The target is an AraC family transcriptional regulator from Bacteroidales, possibly just one domain of it. Its site consists mostly of beta strands and adjoining loops, where aromatic and aliphatic side chains lie among polar and charged ones.

Target sequence: MESCRSEPLKFVCNKKIDINPKEYWEEIMQLTFLNNKCGYLSLTRLSYDEDIYFEYNDQIYFLYSNVNNIGFRLEDSVLTIEVDNPTKGNLPNTFIISIAQPFDNLDYILQVLFKKPAGNKCYH

The starting design is a 94-residue minibinder: GLRRKIVFTIWIFRDGDRLIFKVQVIERRGDGDTTVERPVADSFDEVVDVISETTGDDVDLPVDLSGVELAVLNVVFVEDDDGEVTVLARFDRL

In silico complex, binder last:
């Protein structure tokens, strides 16, 4: 059986970044990246949980292990997310999200979502 | 081709004596326009109403909510260019 390494999932966010209102973040936080070709990548975390739920395009449902196995980095309008131990077999270890129009507090929103500062995890 | 595709993600979690429902609706139309909405639903009946009103299709979702602490319901509605409708649903207790 050929060993299949997942290539990075590359997503272009050129339409909108949507985040649910701050008054709901004490229950659930949802961040969605949209592109003009009708694609989306959505990240969800419950406030009392450490797992990040990923959903993209035609895949209805993803589940990650907790935030200690996830790192993120936002540099030059490119968001890189790296995952050591995904909970689903086909989930990529790396997501690369190109953002056409980042907004000023996106880095802060990401730190709240992942419950940690940017670049907290080192991957080889 | 597709006329429209709508993905419903419903987070269901317990707050004391009652369940909370948080609905996210992502809709894509054939012209490439994609939107995100978060309609309010205070019961599972209202979740079903949101899905039926959004799709224009009466949807039967026989899910068992007894004992739920945390769950996710995903419903995917696809209408092709011929008007043919496909509905897929998955319910996961977490």
């Amino acid at each position: 059986m050929e060993s299949c390494r997942s290539e990075p999932l590359k997503f272009v966010c050129n339409k909108k970044i949507d985040i649910n209102p701050k008054e709901y973040w004490e229950e659930i936080m949802q961040l969605t990246f949209l592109n003009n070709k009708c694609g989306y990548l959505s990240l969800t975390r419950l406030s009392y949980d450490e797992d990040i739920y990923f959903e993209y395009n035609d895949q209805i449902y993803f589940l990650y292990s907790n935030v200690n196995n996830i790192g993120f980095r936002l540099e030059d309008s490119v968001l890189t997310i790296e995952v050591d131990n995904p909970t689903k077999g086909n989930l990529p270890n790396t997501f690369i999200i190109s953002i056409a129009q980042p907004f000023d507090n996106l880095d802060y929103i990401l730190q709240v979502l992942f419950k940690k500062p940017a670049g907290n995890k080192c991957y080889h | 081709g597709l006329r429209r595709k709508i993905v419903f993600t419903i987070w269901i979690f317990r707050d004391g004596d009652r369940l909370i429902f948080k609905v996210q609706v992502i809709e894509r139309r054939g012209d490439g326009d994609t939107t995100v909405e978060r309609p309010v639903a205070d019961s599972f009946d209202e979740v079903v109403d949101v899905i039926s009103e959004t799709t224009g299709d009466d949807v039967d979702l026989p899910v068992d909510l007894s004992g739920v602490e945390l769950a996710v319901l995903n419903v995917v509605f696809v209408e092709d260019d011929d008007g043919e409708v496909t509905v897929l649903a998955r319910f996961d207790r977490l």

All structures and binding changes here come from computation, with nothing measured in the lab. Each step makes one or two swaps in the binder and compares the variant with the running best, initially the starting design.

Step 1 pairs Q24H in strand 2 with G32N in strand 3. Against the running best, the variant roughly ties on predicted affinity. Q24 rests against target Q30 and hydrogen-bonds to target T32 and S42. The variant docks differently, with H24 hydrogen-bonding to target E55 and touching I60, while N32 finds no stable partner. Neither swap is kept.

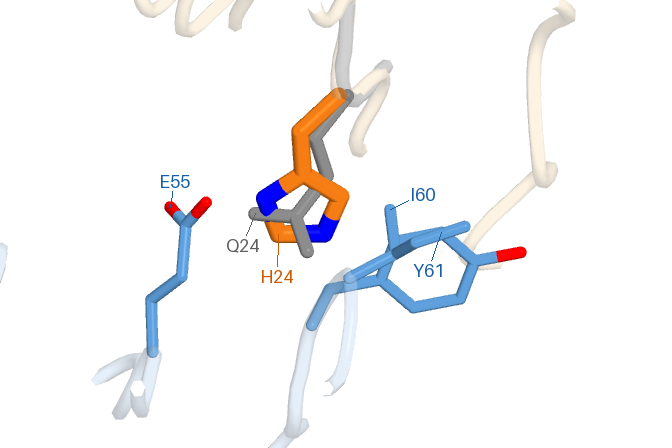
Q24H near target E55, I60 and Y61, with the old binder overlaid on the new pose (old side chain gray, new orange, target residues blue). In every panel, a dashed line is a polar contact in that particular model; the text counts only contacts that most of the models share.

Step 2 tries G32H, and predicted affinity stays about level with the running best. G32 only grazes target K15 and N36, and H32 makes no lasting contact in a pose that again differs. Neither larger residue tried here finds a foothold, and the glycine stays.

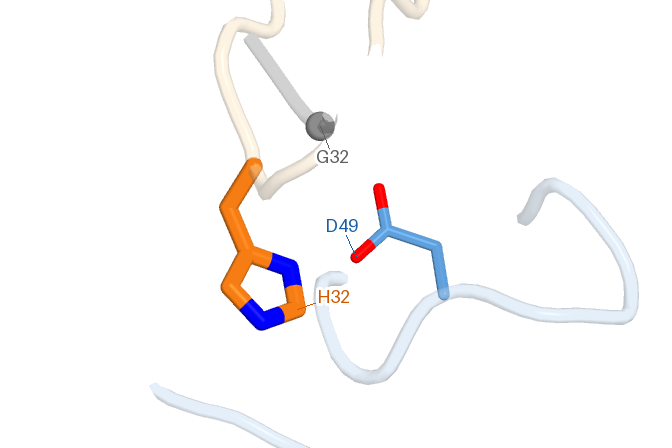
G32H and target D49, with the old binder overlaid on the new pose.

With I26V and L70V in place in step 3, the target is predicted to be engaged worse than by the running best. I26 in strand 2 leans on target Y40, and L70 in strand 4 on target L46. The variant has no reliable docking. Valine may be too short for these hydrophobic contacts, though either swap could be responsible.

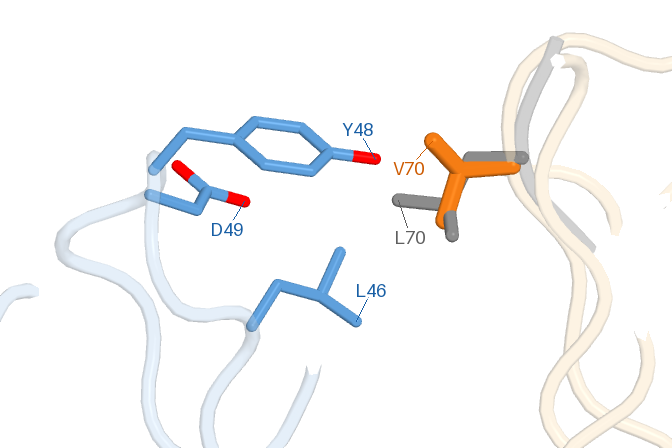
L70V beside target L46, Y48 and D49.

Step 4 combines I26M and R29S in strand 2, and the variant loses on predicted affinity. Flexible methionine replaces the branched side chain against target Y40, while R29 has no regular partner to lose. The new placement is uncertain, so the contacts cannot settle the cause.

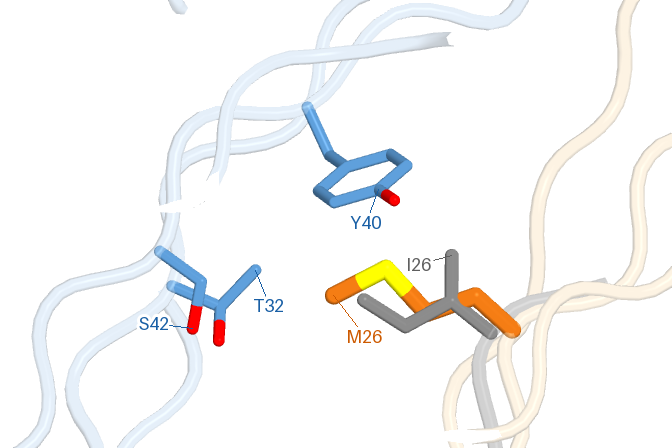
I26M beside target T32, Y40 and S42.

For R90K with D92E, both in strand 5, predicted affinity falls in step 5. Both swaps preserve charge, and neither original residue holds a consistent contact in the starting design. The variant cannot be placed with confidence, and the contacts leave the loss unexplained.

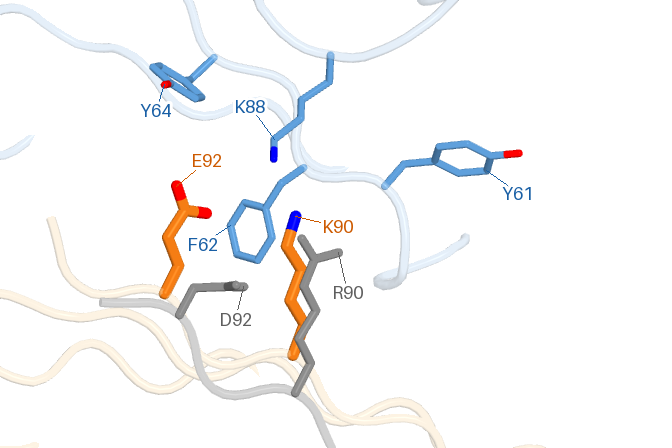
R90K and D92E with target Y61, F62, Y64 and K88.

With Q24E alone, in step 6, the target is expected to be engaged less well. No dependable pose emerges. Glutamate has nearly the shape of glutamine but adds a negative charge and lacks its hydrogen-bond donor, which may suit the spot by target T32 and S42 poorly.

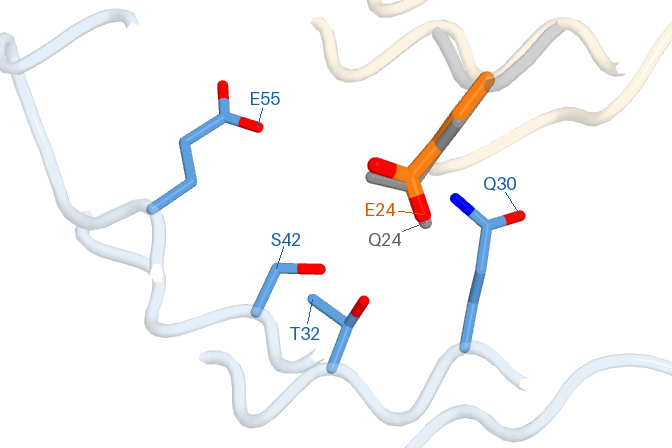
Q24E overlaid on the earlier pose, among target Q30, T32, S42 and E55.

Step 7 makes N74D in strand 4, and the variant loses to the running best on computed affinity. N74 lies against target I60, whereas the position of D74 is uncertain. Since size hardly changes, repulsion from nearby target E55 is a plausible cause.

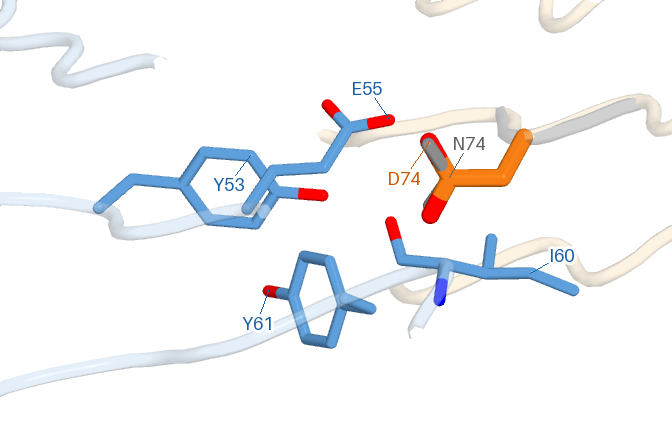
N74D overlaid on the earlier pose, near target Y53, E55, I60 and Y61.

For the I26Y and R38H variant of step 8, predicted affinity drops. R38, in a binder loop, forms a salt bridge with target D18, touches N20 and hydrogen-bonds to Q30. Shorter, mostly neutral histidine probably cannot do the same, and tyrosine may crowd target Y40. Without a trustworthy pose, both explanations stay open.

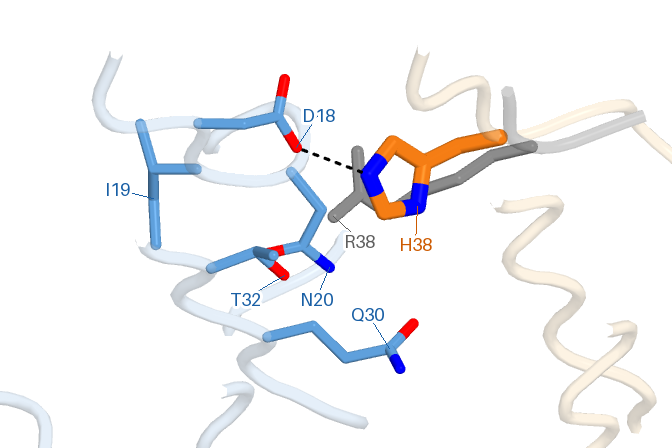
R38H beside target D18, N20 and Q30.

With Q24Y in place in step 9, modelled engagement is worse than for the running best. The binder finds no convincing placement. A large ring may fit badly where glutamine meets target Q30, T32 and S42; even the smaller histidine ties only in another pose, alongside a second swap.

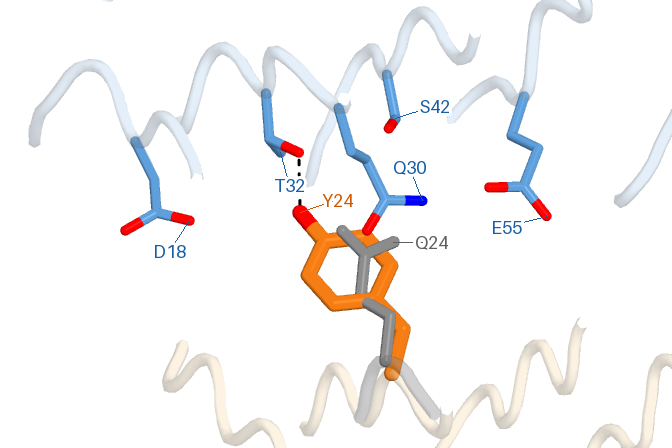
Q24Y among target D18, Q30, T32, S42 and E55.

Step 10 tries F13V in strand 1, and the variant loses on predicted affinity. The F13 ring lies against target E27 and L46. Valine offers less reach and less nonpolar surface, so it probably covers them poorly, although its pose is too uncertain to show this.

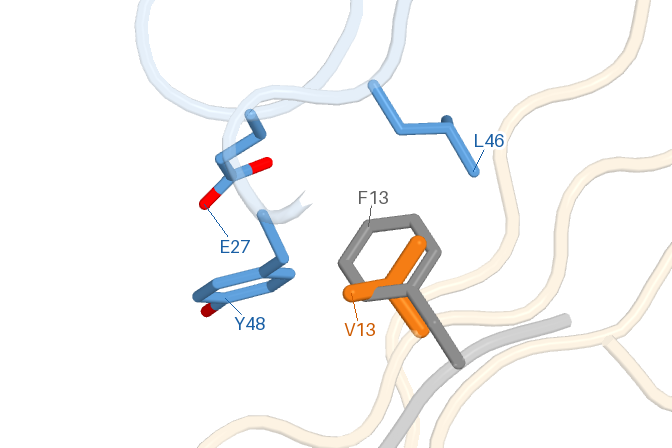
F13V beside target E27, L46 and Y48.

For R28A with R38K, in step 11, computed affinity stays roughly level. The binder docks differently: position 28 in strand 2 goes from brushing target C38 to brushing L46, and K38 forms a salt bridge with target E55 and a hydrogen bond to Y40, in place of the arginine's pairing with D18. Similar outcomes can thus hide different interfaces. The starting design remains the running best.

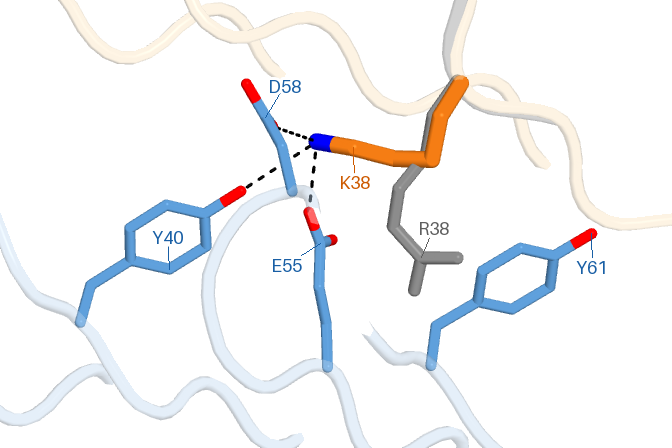
R38K near target Y40, E55, D58 and Y61, with the old binder overlaid on the new pose.

With R28Y and G30A in place in step 12, the target is predicted to be engaged far better. Where R28 only skims target C38, Y28 settles against L34 and C38 and hydrogen-bonds to the backbone of target G39. Binder I26 picks up target L34 as binder V36 releases it, and binder T34 gains packing against target K15. A30, in a loop, has no stable target contact. A ring covering a hydrophobic patch is the likely explanation, but the swaps are not tested separately. Both are carried into the new running best.

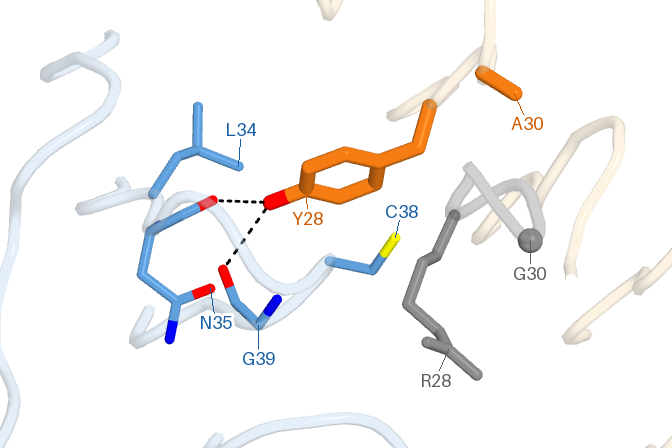
R28Y and G30A with target L34, N35, C38 and G39.

Step 13 makes R90E, and the variant loses heavily on predicted affinity. In the current running best, R90 lies against target Q59; E90 merely grazes I60, although binder V72 and D92 both gain contact with target F62. Reversing the charge near target D58 may account for the size of the loss.

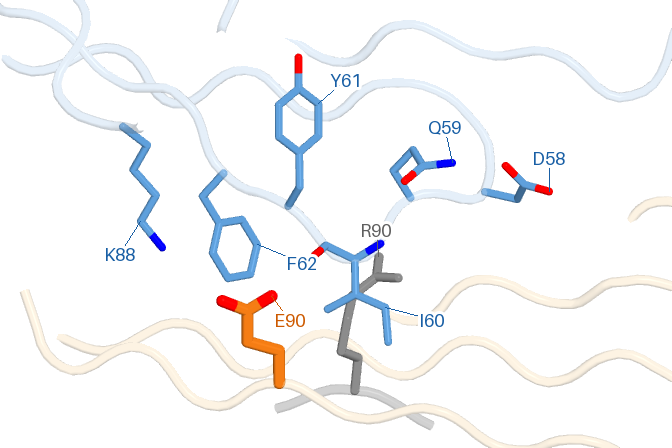
R90E near target D58, Q59, I60 and F62.

For R90A with D92F, in step 14, predicted affinity falls. A90 gives up target Q59, and position 92 trades target Y61 for I60. The new hydrophobic contact apparently does not repay what is lost. Every variant lacking R90 fares worse, though only R90E isolates that position.

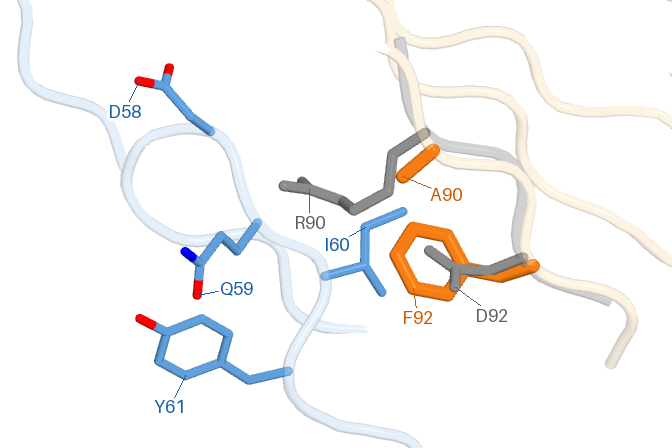
D92F and R90A beside target D58, Q59, I60 and Y61.

With I26W in place in step 15, the target is expected to be engaged worse than by the running best. I26 spans target L34 and Y40, while W26 keeps Y40 but leaves L34 for C38 and G39. Binder Q24 and V36 regain target Q30 and L34 respectively, and binder V76 loses target D58. The bulky indole may compete for the surface that binder Y28 already covers.

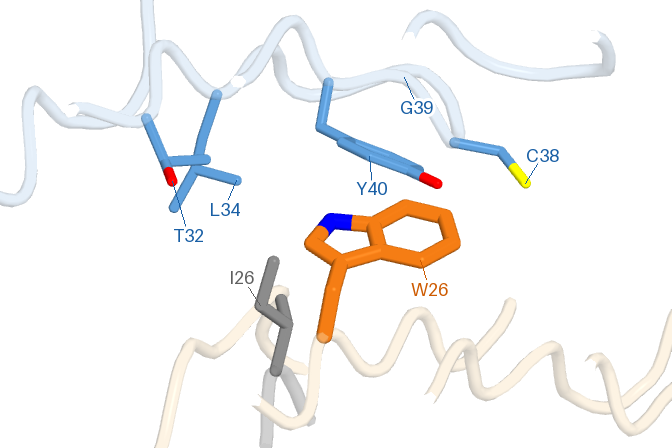
I26W among target L34, C38, G39 and Y40.

Step 16 tries Y28F, which wins against the running best on predicted affinity. Removing the hydroxyl costs the hydrogen bond to target G39, but the ring now lies against G39 and Y40 as well as L34 and C38. Binder K5 also gains a hydrogen bond to the backbone of target C38. Fuller packing seems to be worth more here than the hydroxyl, and F28 is carried forward.

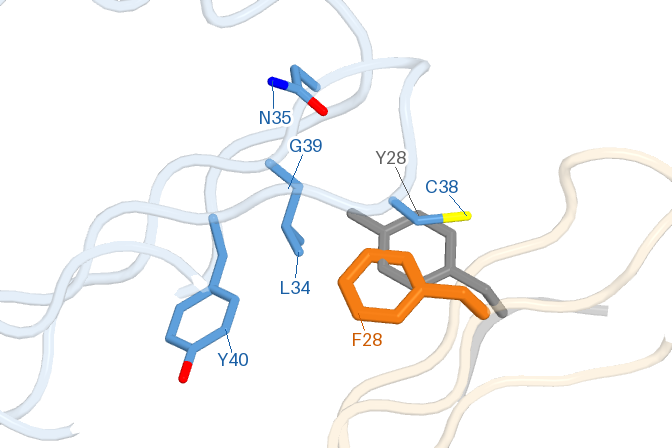
Y28F among target L34, C38, G39 and Y40.

For I26E with F28W, in step 17, predicted affinity falls sharply. I26 and F28 share target L34 and Y40, and with both replaced the binder has no credible pose. Burying a carboxylate there is probably costly, and tryptophan may be too large, but their effects cannot be separated.

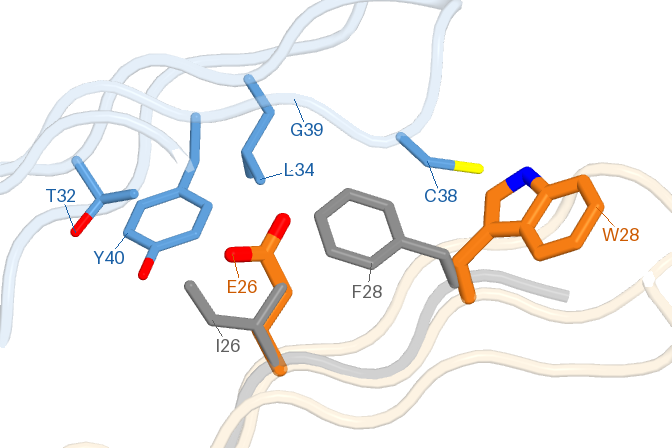
F28W and I26E overlaid on the earlier pose, near target L34, C38, G39 and Y40.

With T34E in strand 3 and N74F in place in step 18, modelled engagement is worse than for the running best. E34 gains a salt bridge to target K15 but lacks the threonine's contact with target L34 and its backbone hydrogen bond to K16. F74 lies against target E55, D58 and I60 but cannot hydrogen-bond to E55 as N74 does. The lost hydrogen bonds may outweigh the gains, and neither swap is kept.

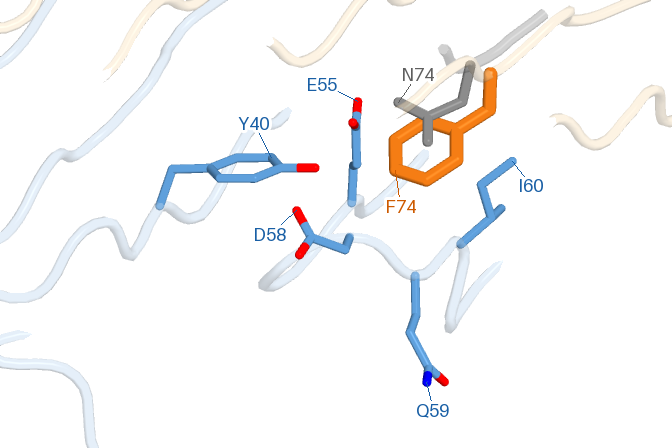
N74F near target Y40, E55, D58 and I60.

The overall best is the step 16 design, which differs from the start by R28F and G30A and is predicted to bind far better, through a confidently modelled interface.

Final sequence: GLRRKIVFTIWIFRDGDRLIFKVQVIEFRADGDTTVERPVADSFDEVVDVISETTGDDVDLPVDLSGVELAVLNVVFVEDDDGEVTVLARFDRL

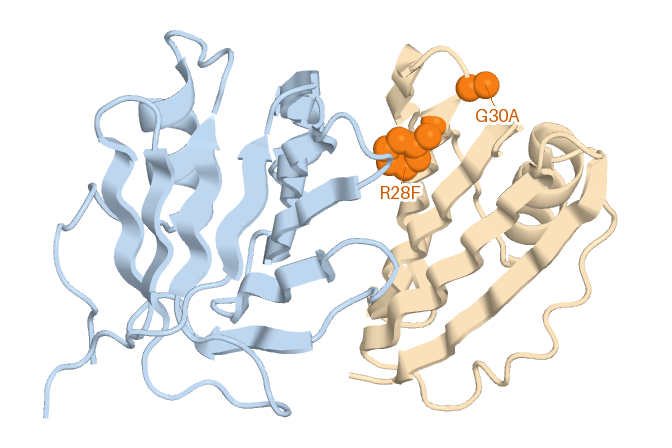
The whole final complex, with the target pale blue, the binder pale orange and the side chains changed by R28F and G30A as orange spheres.

The predictions favor a binder that covers target L34, C38, G39 and Y40 with well-fitted nonpolar side chains: phenylalanine ahead of tyrosine at binder position 28, and isoleucine at 26, supported by V7. A second hydrophobic group, binder W11, F13 and L70, covers target I28, T44, L46 and Y53, and the large ring at 13 is preferred to valine.

Around these patches, the favored design answers the target's acidic residues with positive or neutral polar partners. Binder K5, K22 and R38 form salt bridges with target D58, E27 and D18 respectively, and binder T9 and N74 hydrogen-bond to target E55. Binder G32 and T34 add backbone hydrogen bonds to target K15 and K16. Several of these roles rest on the modelled structure alone, without a single swap to test them.

The predictions disfavor acidic residues at binder positions 24, 74 and 90, tyrosine at 24 and tryptophan at 26. They favor keeping Q24 and R90, even though neither is a steady contact in the final interface.